# Side-chain changes in a minibinder against arsenate reductase

A lysine-rich surface poses a mixed chemical problem: each lysine offers a hydrocarbon stem that can be buried and a charged tip that needs water or a polar partner. At this largely helical site on arsenate reductase from an Ignavibacteriales bacterium, lysines lie among nonpolar and small polar residues, and an 81-residue minibinder must accommodate them all.

Target sequence: MKSLNKIKVYEKPTCTTCRKIAKAFSELGVDFEKINYYIDPFTKSKLKSLLIKMKMKPSELLRKNDEAFKKLKSQIEKLNENEILDLMIKNPDLVQRPIVEKGDKAILARPPERIKEII

Starting binder sequence: SRRARRAELRRRYEELVRELEKYEELLREDRRFELAKEFAEELLREFESGRVGAEEFEEQLETIIEQLAMLREEFERAARQ

The predicted pose of the binder on its target:
Amino acid sequence: MKSLNKIKVYEKPTCTTCRKIAKAFSELGVDFEKINYYIDPFTKSKLKSLLIKMKMKPSELLRKNDEAFKKLKSQIEKLNENEILDLMIKNPDLVQRPIVEKGDKAILARPPERIKEII
Amino acid sequence: SRRARRAELRRRYEELVRELEKYEELLREDRRFELAKEFAEELLREFESGRVGAEEFEEQLETIIEQLAMLREEFERAARQ
């Protein structure tokens, strides 16, 4: 049976911030699970759950400095929040990472020091 | 049957709406409540338009119900202190 309070980190493994978080948790002896959302994609239900816990709209979770966003910027500007959410499900490059979830709480760990809010 | 399944899902949605209304005044400025409400309203529009089927509707509806229950419990606990 999985621990209900086990920390989950939604990440892209090559992301520098994601590696910093994993190192910090290991050094602190914090048990955590890595979830590569390129291999195990967000369902719409899961991403909604994380957004609610983070207190963020879909548009606030967009990676605005990424080339995928820049390519789609004019399209995104015409979309409502639900349409942005659907686009993020189809285009994982648009999603900011890492996301850290523990029970009823979640945070976007940018900067990585924000993990202190959830451990 | 599909017809019975859809009627049951609509009843569950209506229960969610009543729960949202019950806590509206207490929680209307909580961003999590606002997001849950917005997600629920859009989910119904998607279901009625046929963009979302019964299985996906049920999954997403359960998620919103769980989040609202969590929020309600948190605020009720805080109110007892």

The binder meets the target with helices 2 and 3. All structures and binding effects here are computed rather than measured, and may be mistaken. Each design is made from, and compared with, the reference: the best binder so far, initially the starting sequence. Mutations always refer to the binder.

## 1. L35F, E42H and Q60M

The L35F/E42H/Q60M variant is predicted to lose much of its affinity. In the reference, binder Leu35 rests against target Ile52, Lys55, Met56 and Lys57, while binder Glu42 and Gln60 hydrogen-bond to target Asn82 and Lys48, respectively. The variant has no reliable docking geometry. Crowding and lost hydrogen bonds are plausible causes, but cannot be separated.

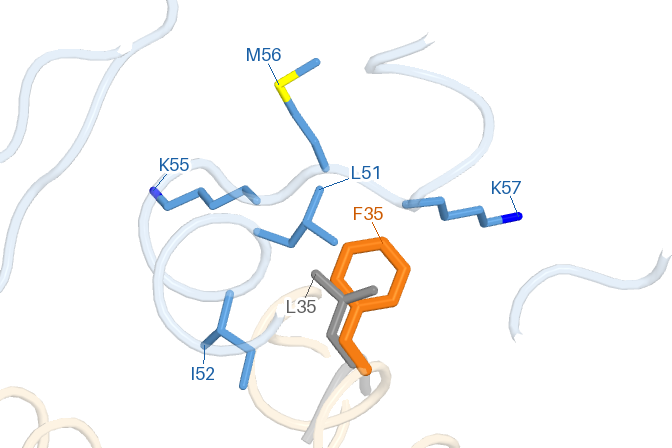
L35F overlaid on the reference pose near target Ile52 and Met56, with the old side chain gray, the new one orange and target residues blue. Only one of the repeated predictions is pictured each time, with dashes for its possible hydrogen bonds; the text counts only contacts that most of the models share.

## 2. F39W, I65R and Q67V

Swapped into the reference, F39W, I65R and Q67V strongly impair predicted binding. Binder Phe39, on helix 2, lies against target Lys48, Leu51, Ile52 and Pro58; the larger tryptophan loses Leu51 and reaches target Asn82 and Leu85. On helix 3, Val67 retains target Ile52 but gives up glutamine's hydrogen bond to Ser49 and contact with Lys53. Position 65 has no persistent partner in either design, and binder Leu35 loses target Met56. No single mutation can be blamed.

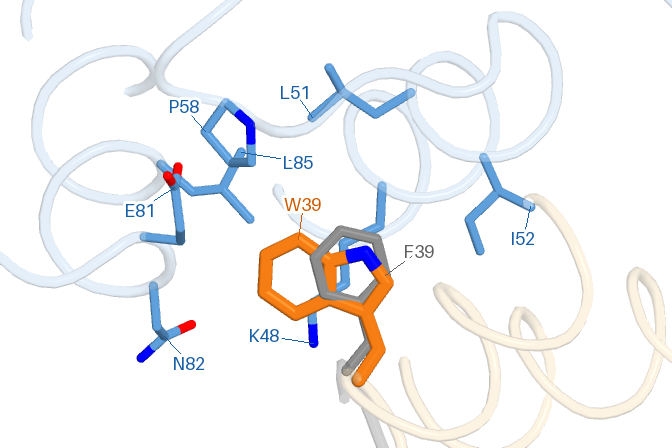
F39W with target Lys48, Leu51, Ile52, Pro58, Asn82 and Leu85.

## 3. L43A

If L43A is introduced, the computed verdict is severe impairment. Binder Leu43, on helix 2, only grazes target Lys48, yet the alanine variant cannot be placed with confidence. That contact hardly explains the loss; leucine may instead support the packing of the binder's own helices.

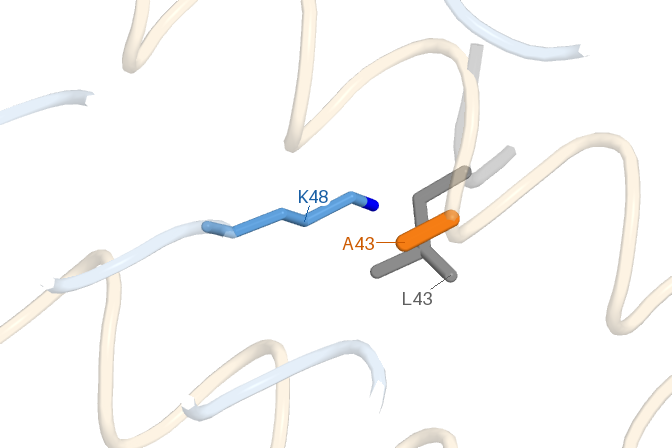
L43A beside target Lys48.

## 4. F39Y

The F39Y variant suffers a large loss of predicted affinity. Tyrosine adds only a hydroxyl to the binder's ring, but the bound arrangement becomes uncertain. The space bordered by target Leu51, Ile52 and Pro58 may offer that hydroxyl neither room nor a partner to replace the water it sheds.

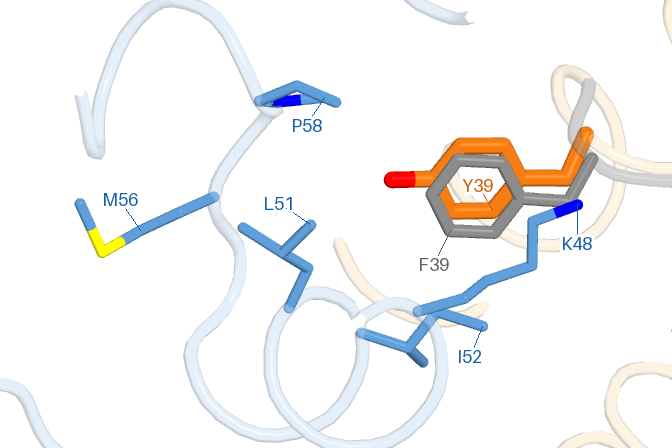
F39Y with target Lys48, Leu51, Ile52, Met56 and Pro58.

## 5. L35K, E42S and Q67E

Placed in the reference, L35K, E42S and Q67E sharply weaken modelled binding. Lysine brings charge to the binder's nonpolar contact with target Ile52, close to target Lys55 and Lys57. Serine may be too short to reach target Asn82, and glutamate replaces a neutral amide beside Ile52. Any of these could contribute, and no dependable complex emerges to distinguish them.

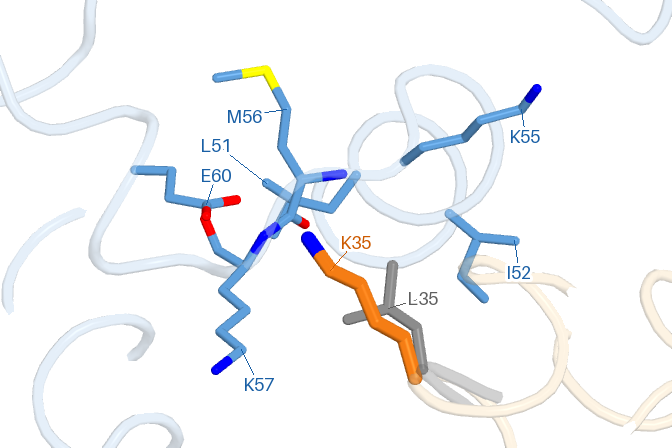
L35K overlaid on the reference pose near target Ile52, Lys55 and Lys57.

## 6. F39E

With F39E, the expected result is a large impairment. The binder's aromatic ring gives way to a carboxylate, and no credible binding mode remains. Although target Lys48 is nearby, its charge apparently cannot compensate for the loss of nonpolar contact with Leu51, Ile52 and Pro58.

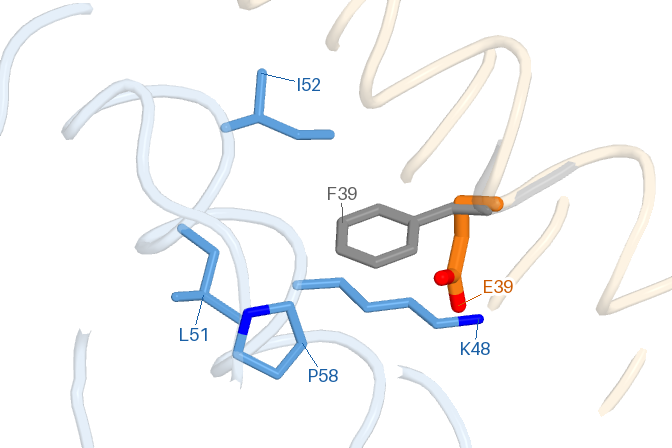
F39E overlaid on the reference pose near target Lys48, Leu51, Ile52 and Pro58.

## 7. L35W, Q60D and T63L

The L35W/Q60D/T63L variant is computed to bind far more weakly. Tryptophan greatly enlarges binder position 35, aspartate shortens the side chain that hydrogen-bonds to target Lys48, and leucine adds bulk against target Ser45 and Ser49. Poor fit is a reasonable inference, but the new contacts are too uncertain to locate it.

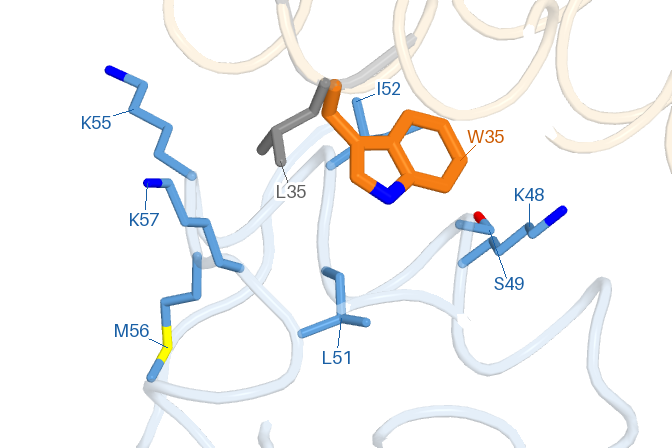
L35W overlaid on the reference pose near target Ile52, Lys55 and Met56.

## 8. E42R, E46K and M70L

Introduced into the reference, E42R, E46K and M70L greatly impair predicted binding. Binder Glu42 and Glu46 both hydrogen-bond to target Asn82, and Glu46 forms a salt bridge with target Lys44. Reversing both charges plausibly repels that lysine, outweighing any relief near target Asp86. The variant docks unreliably, and the effect of M70L, beside target Asp104, is not isolated.

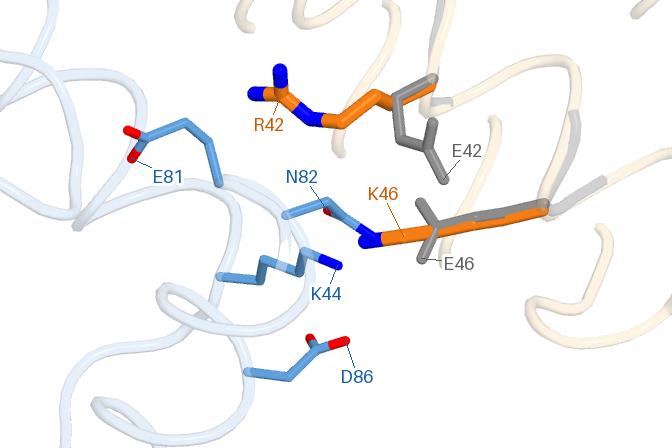
E46K and E42R overlaid on the reference pose near target Lys44, Asn82 and Asp86.

## 9. E59D, T63V and M70I

If E59D, T63V and M70I are introduced, the predicted verdict is improvement. All three lie on helix 3. The shorter Asp59 largely withdraws from target Ser45, Val63 keeps threonine's contacts with target Ser45 and Ser49, and Ile70 still meets target Asp104. Valine preserves threonine's branched shape while replacing a hydroxyl with a methyl, which may make burial easier, although credit belongs to the set. This design becomes the reference.

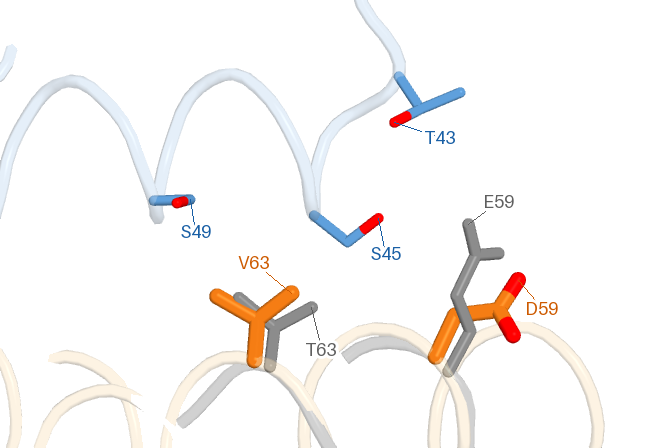
T63V and E59D with target Thr43, Ser45 and Ser49.

## 10. R31H, F39D and E42Q

The R31H/F39D/E42Q variant shows a steep fall in predicted affinity. In the reference, binder Arg31 forms a salt bridge with target Glu60 and a hydrogen bond to the backbone of target Lys55. Histidine is shorter and mostly neutral, while E42Q removes a charge beside target Asn82. The new interface is unresolved; F39D resembles the unfavorable F39E, but is not tested alone.

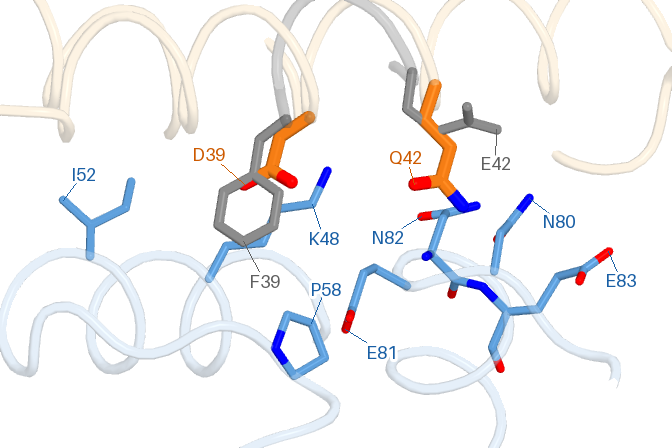
F39D and E42Q overlaid on the reference pose near target Lys48, Ile52, Pro58 and Asn82.

## 11. R32M, E46F and Q60Y

Swapped into the reference, R32M, E46F and Q60Y severely impair modelled binding. They replace the binder arginine lying along target Ile52 and Lys55, the glutamate paired with target Lys44, and the glutamine bonded to target Lys48. No trustworthy complex results, suggesting that added hydrophobic surface cannot replace this combination of contacts.

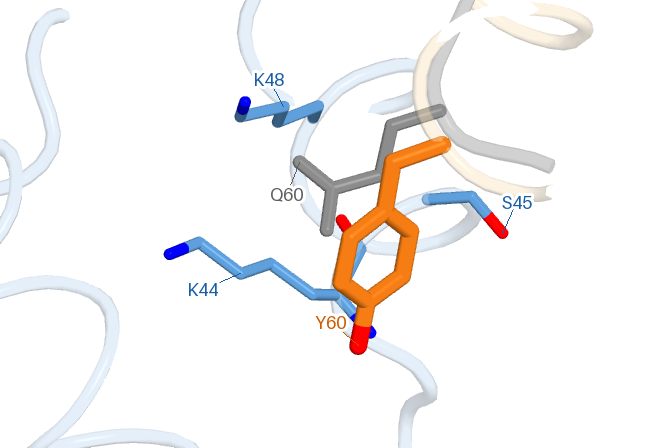
Q60Y overlaid on the reference pose near target Lys44, Ser45 and Lys48.

## 12. F39I

With F39I, the computed outcome is a large impairment. Isoleucine is nonpolar, but the binder no longer settles into a clear position. Together with the other substitutions here, this suggests that the patch around target Leu51 and Pro58 selects for phenylalanine's size and flat shape as well as its hydrophobicity.

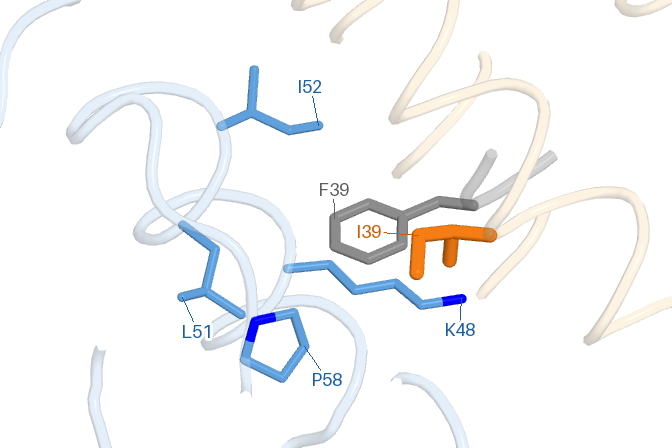
F39I overlaid on the reference pose near target Lys48, Leu51, Ile52 and Pro58.

## 13. R32Y

The R32Y variant is predicted to lose affinity heavily. Binder Arg32, on helix 2, contacts target Ile52 and Lys55 despite sharing the lysine's charge. Tyrosine removes that repulsion, yet leaves the docking doubtful. A flexible arginine stem may fit where a rigid ring cannot.

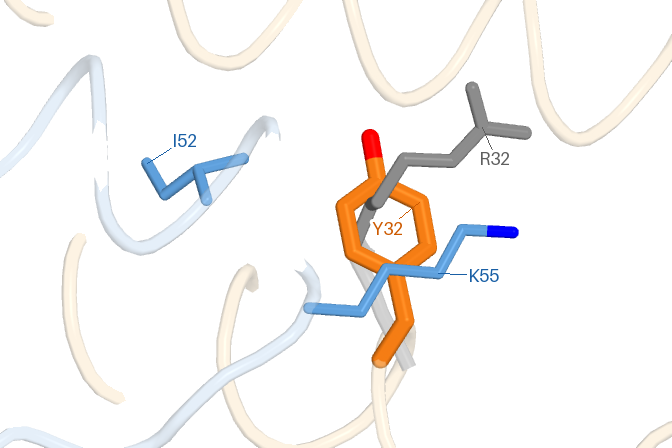
R32Y with target Ile52 and Lys55.

## 14. E56S

Placed in the reference, E56S leaves predicted binding about the same. Binder Glu56, on helix 3, only brushes target Lys44, and serine makes no lasting contact, consistent with a dispensable interaction at the rim. The mutation is not carried forward.

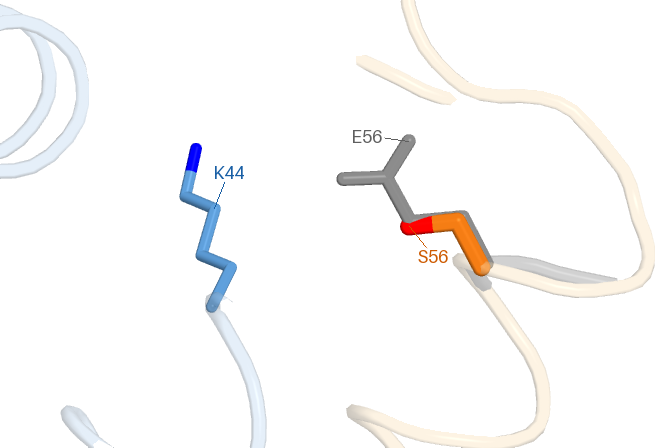
E56S beside target Lys44.

## 15. Q60F

If Q60F is introduced, the expected verdict is severe impairment. Binder Gln60, on helix 3, lies against target Lys44 and Ser45 and hydrogen-bonds to target Lys48. Phenylalanine is bulkier and cannot make that bond. Either difference could explain why no convincing bound arrangement is found.

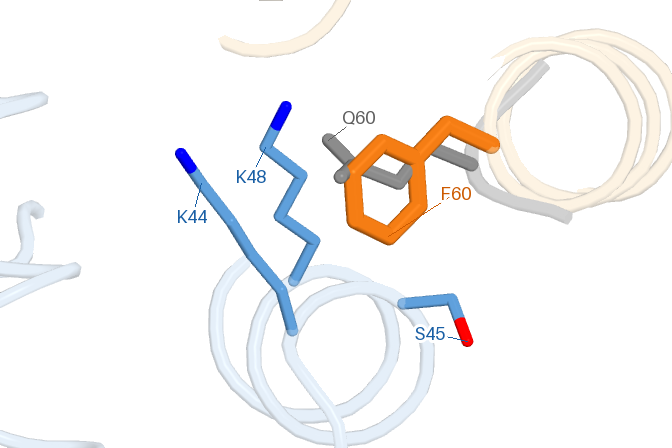
Q60F overlaid on the reference pose near target Lys44, Ser45 and Lys48.

## 16. E56N

The E56N variant gains predicted affinity. Like serine, asparagine gives up the marginal contact with target Lys44, so charge removal alone is an insufficient explanation. Elsewhere, binder Arg31 stops resting against target Lys55, and binder Glu42 loses its hydrogen bond to target Asn82. The contacts do not account for the gain. This design becomes the reference.

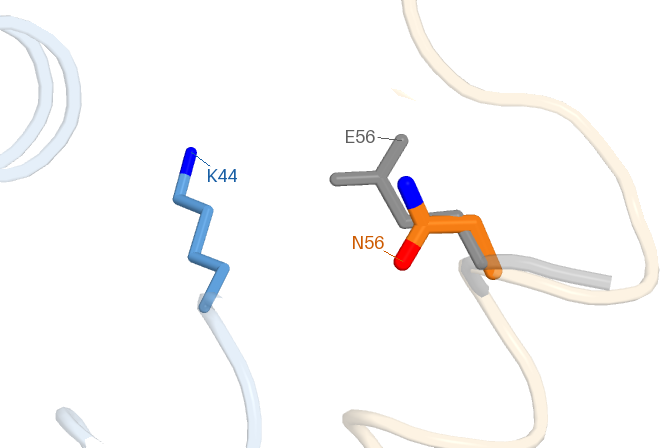
E56N beside target Lys44.

## 17. L35F, Q60S and Q67I

Introduced into the reference, L35F, Q60S and Q67I greatly weaken computed binding. Phenylalanine enlarges the binder residue facing target Met56, and serine probably falls short of target Lys48. Isoleucine adds branching where binder Gln67, now without its hydrogen bond to target Ser49, meets target Ile52 and Lys53. The variant's placement is uncertain, and the three effects remain entangled.

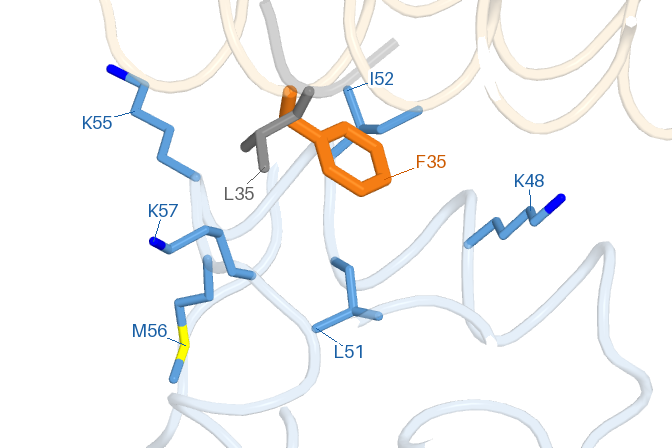
L35F overlaid on the reference pose near target Ile52, Lys55, Met56 and Lys57.

## 18. A36V, E55A and I64L

With A36V, E55A and I64L, the predicted verdict is improvement. On helix 2, Ala36 scarcely reaches target Ile52, whereas Val36 sits against it. On helix 3, Leu64 gains a glancing contact with the same residue, and position 55 remains without a steady partner. Fuller burial of target Ile52 is a plausible cause, though no mutation is isolated. All three are retained.

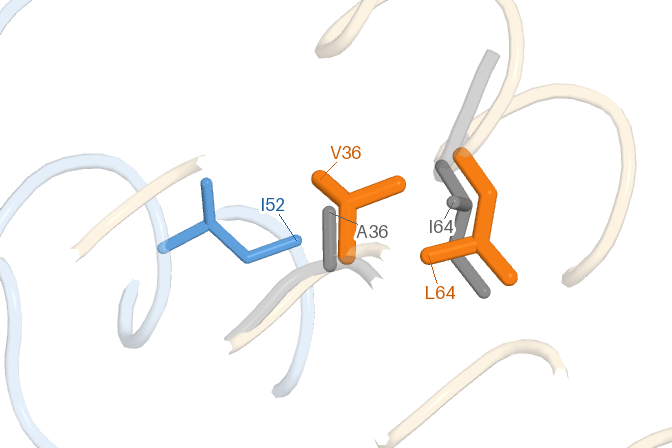
A36V and I64L with target Ile52.

## The final design and what the target favors

Design 18 is the best overall, carrying A36V, E55A, E56N, E59D, T63V, I64L and M70I. It is predicted to bind far better than the starting binder, with a confidently modelled interface.

Final binder sequence: SRRARRAELRRRYEELVRELEKYEELLREDRRFELVKEFAEELLREFESGRVGAANFEDQLEVLIEQLAILREEFERAARQ

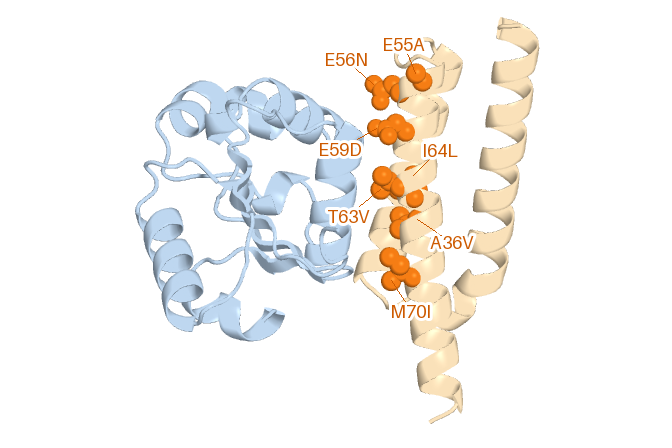
The final complex, with the target pale blue, the binder pale orange and side chains that differ from the start as orange spheres.

The predictions favor a closely fitted nonpolar center around target Ile52, supplied by binder Phe39, Leu35 and Val36. The evidence is strongest for phenylalanine at 39, where tyrosine, isoleucine and glutamate each cause a large predicted loss. Support for Leu35 and Val36, as for Val63, Leu64 and Ile70, comes only from combined mutations.

Around this center, the predictions favor long polar side chains: binder Gln60 for target Lys48, binder Glu42 and Glu46 for target Asn82 and Lys44, and binder Arg31 and Arg32 for target Glu60 and Lys55. Of these, only Gln60 and Arg32 are tested individually. Binder Leu43 and Asn56 are also preferred despite little or no direct contact. The changes to avoid, on these predictions, are charge or extra bulk at positions 35 and 39, aromatic rings at 32 and 60, reversal of the acidic pair at 42 and 46, and truncation of Leu43.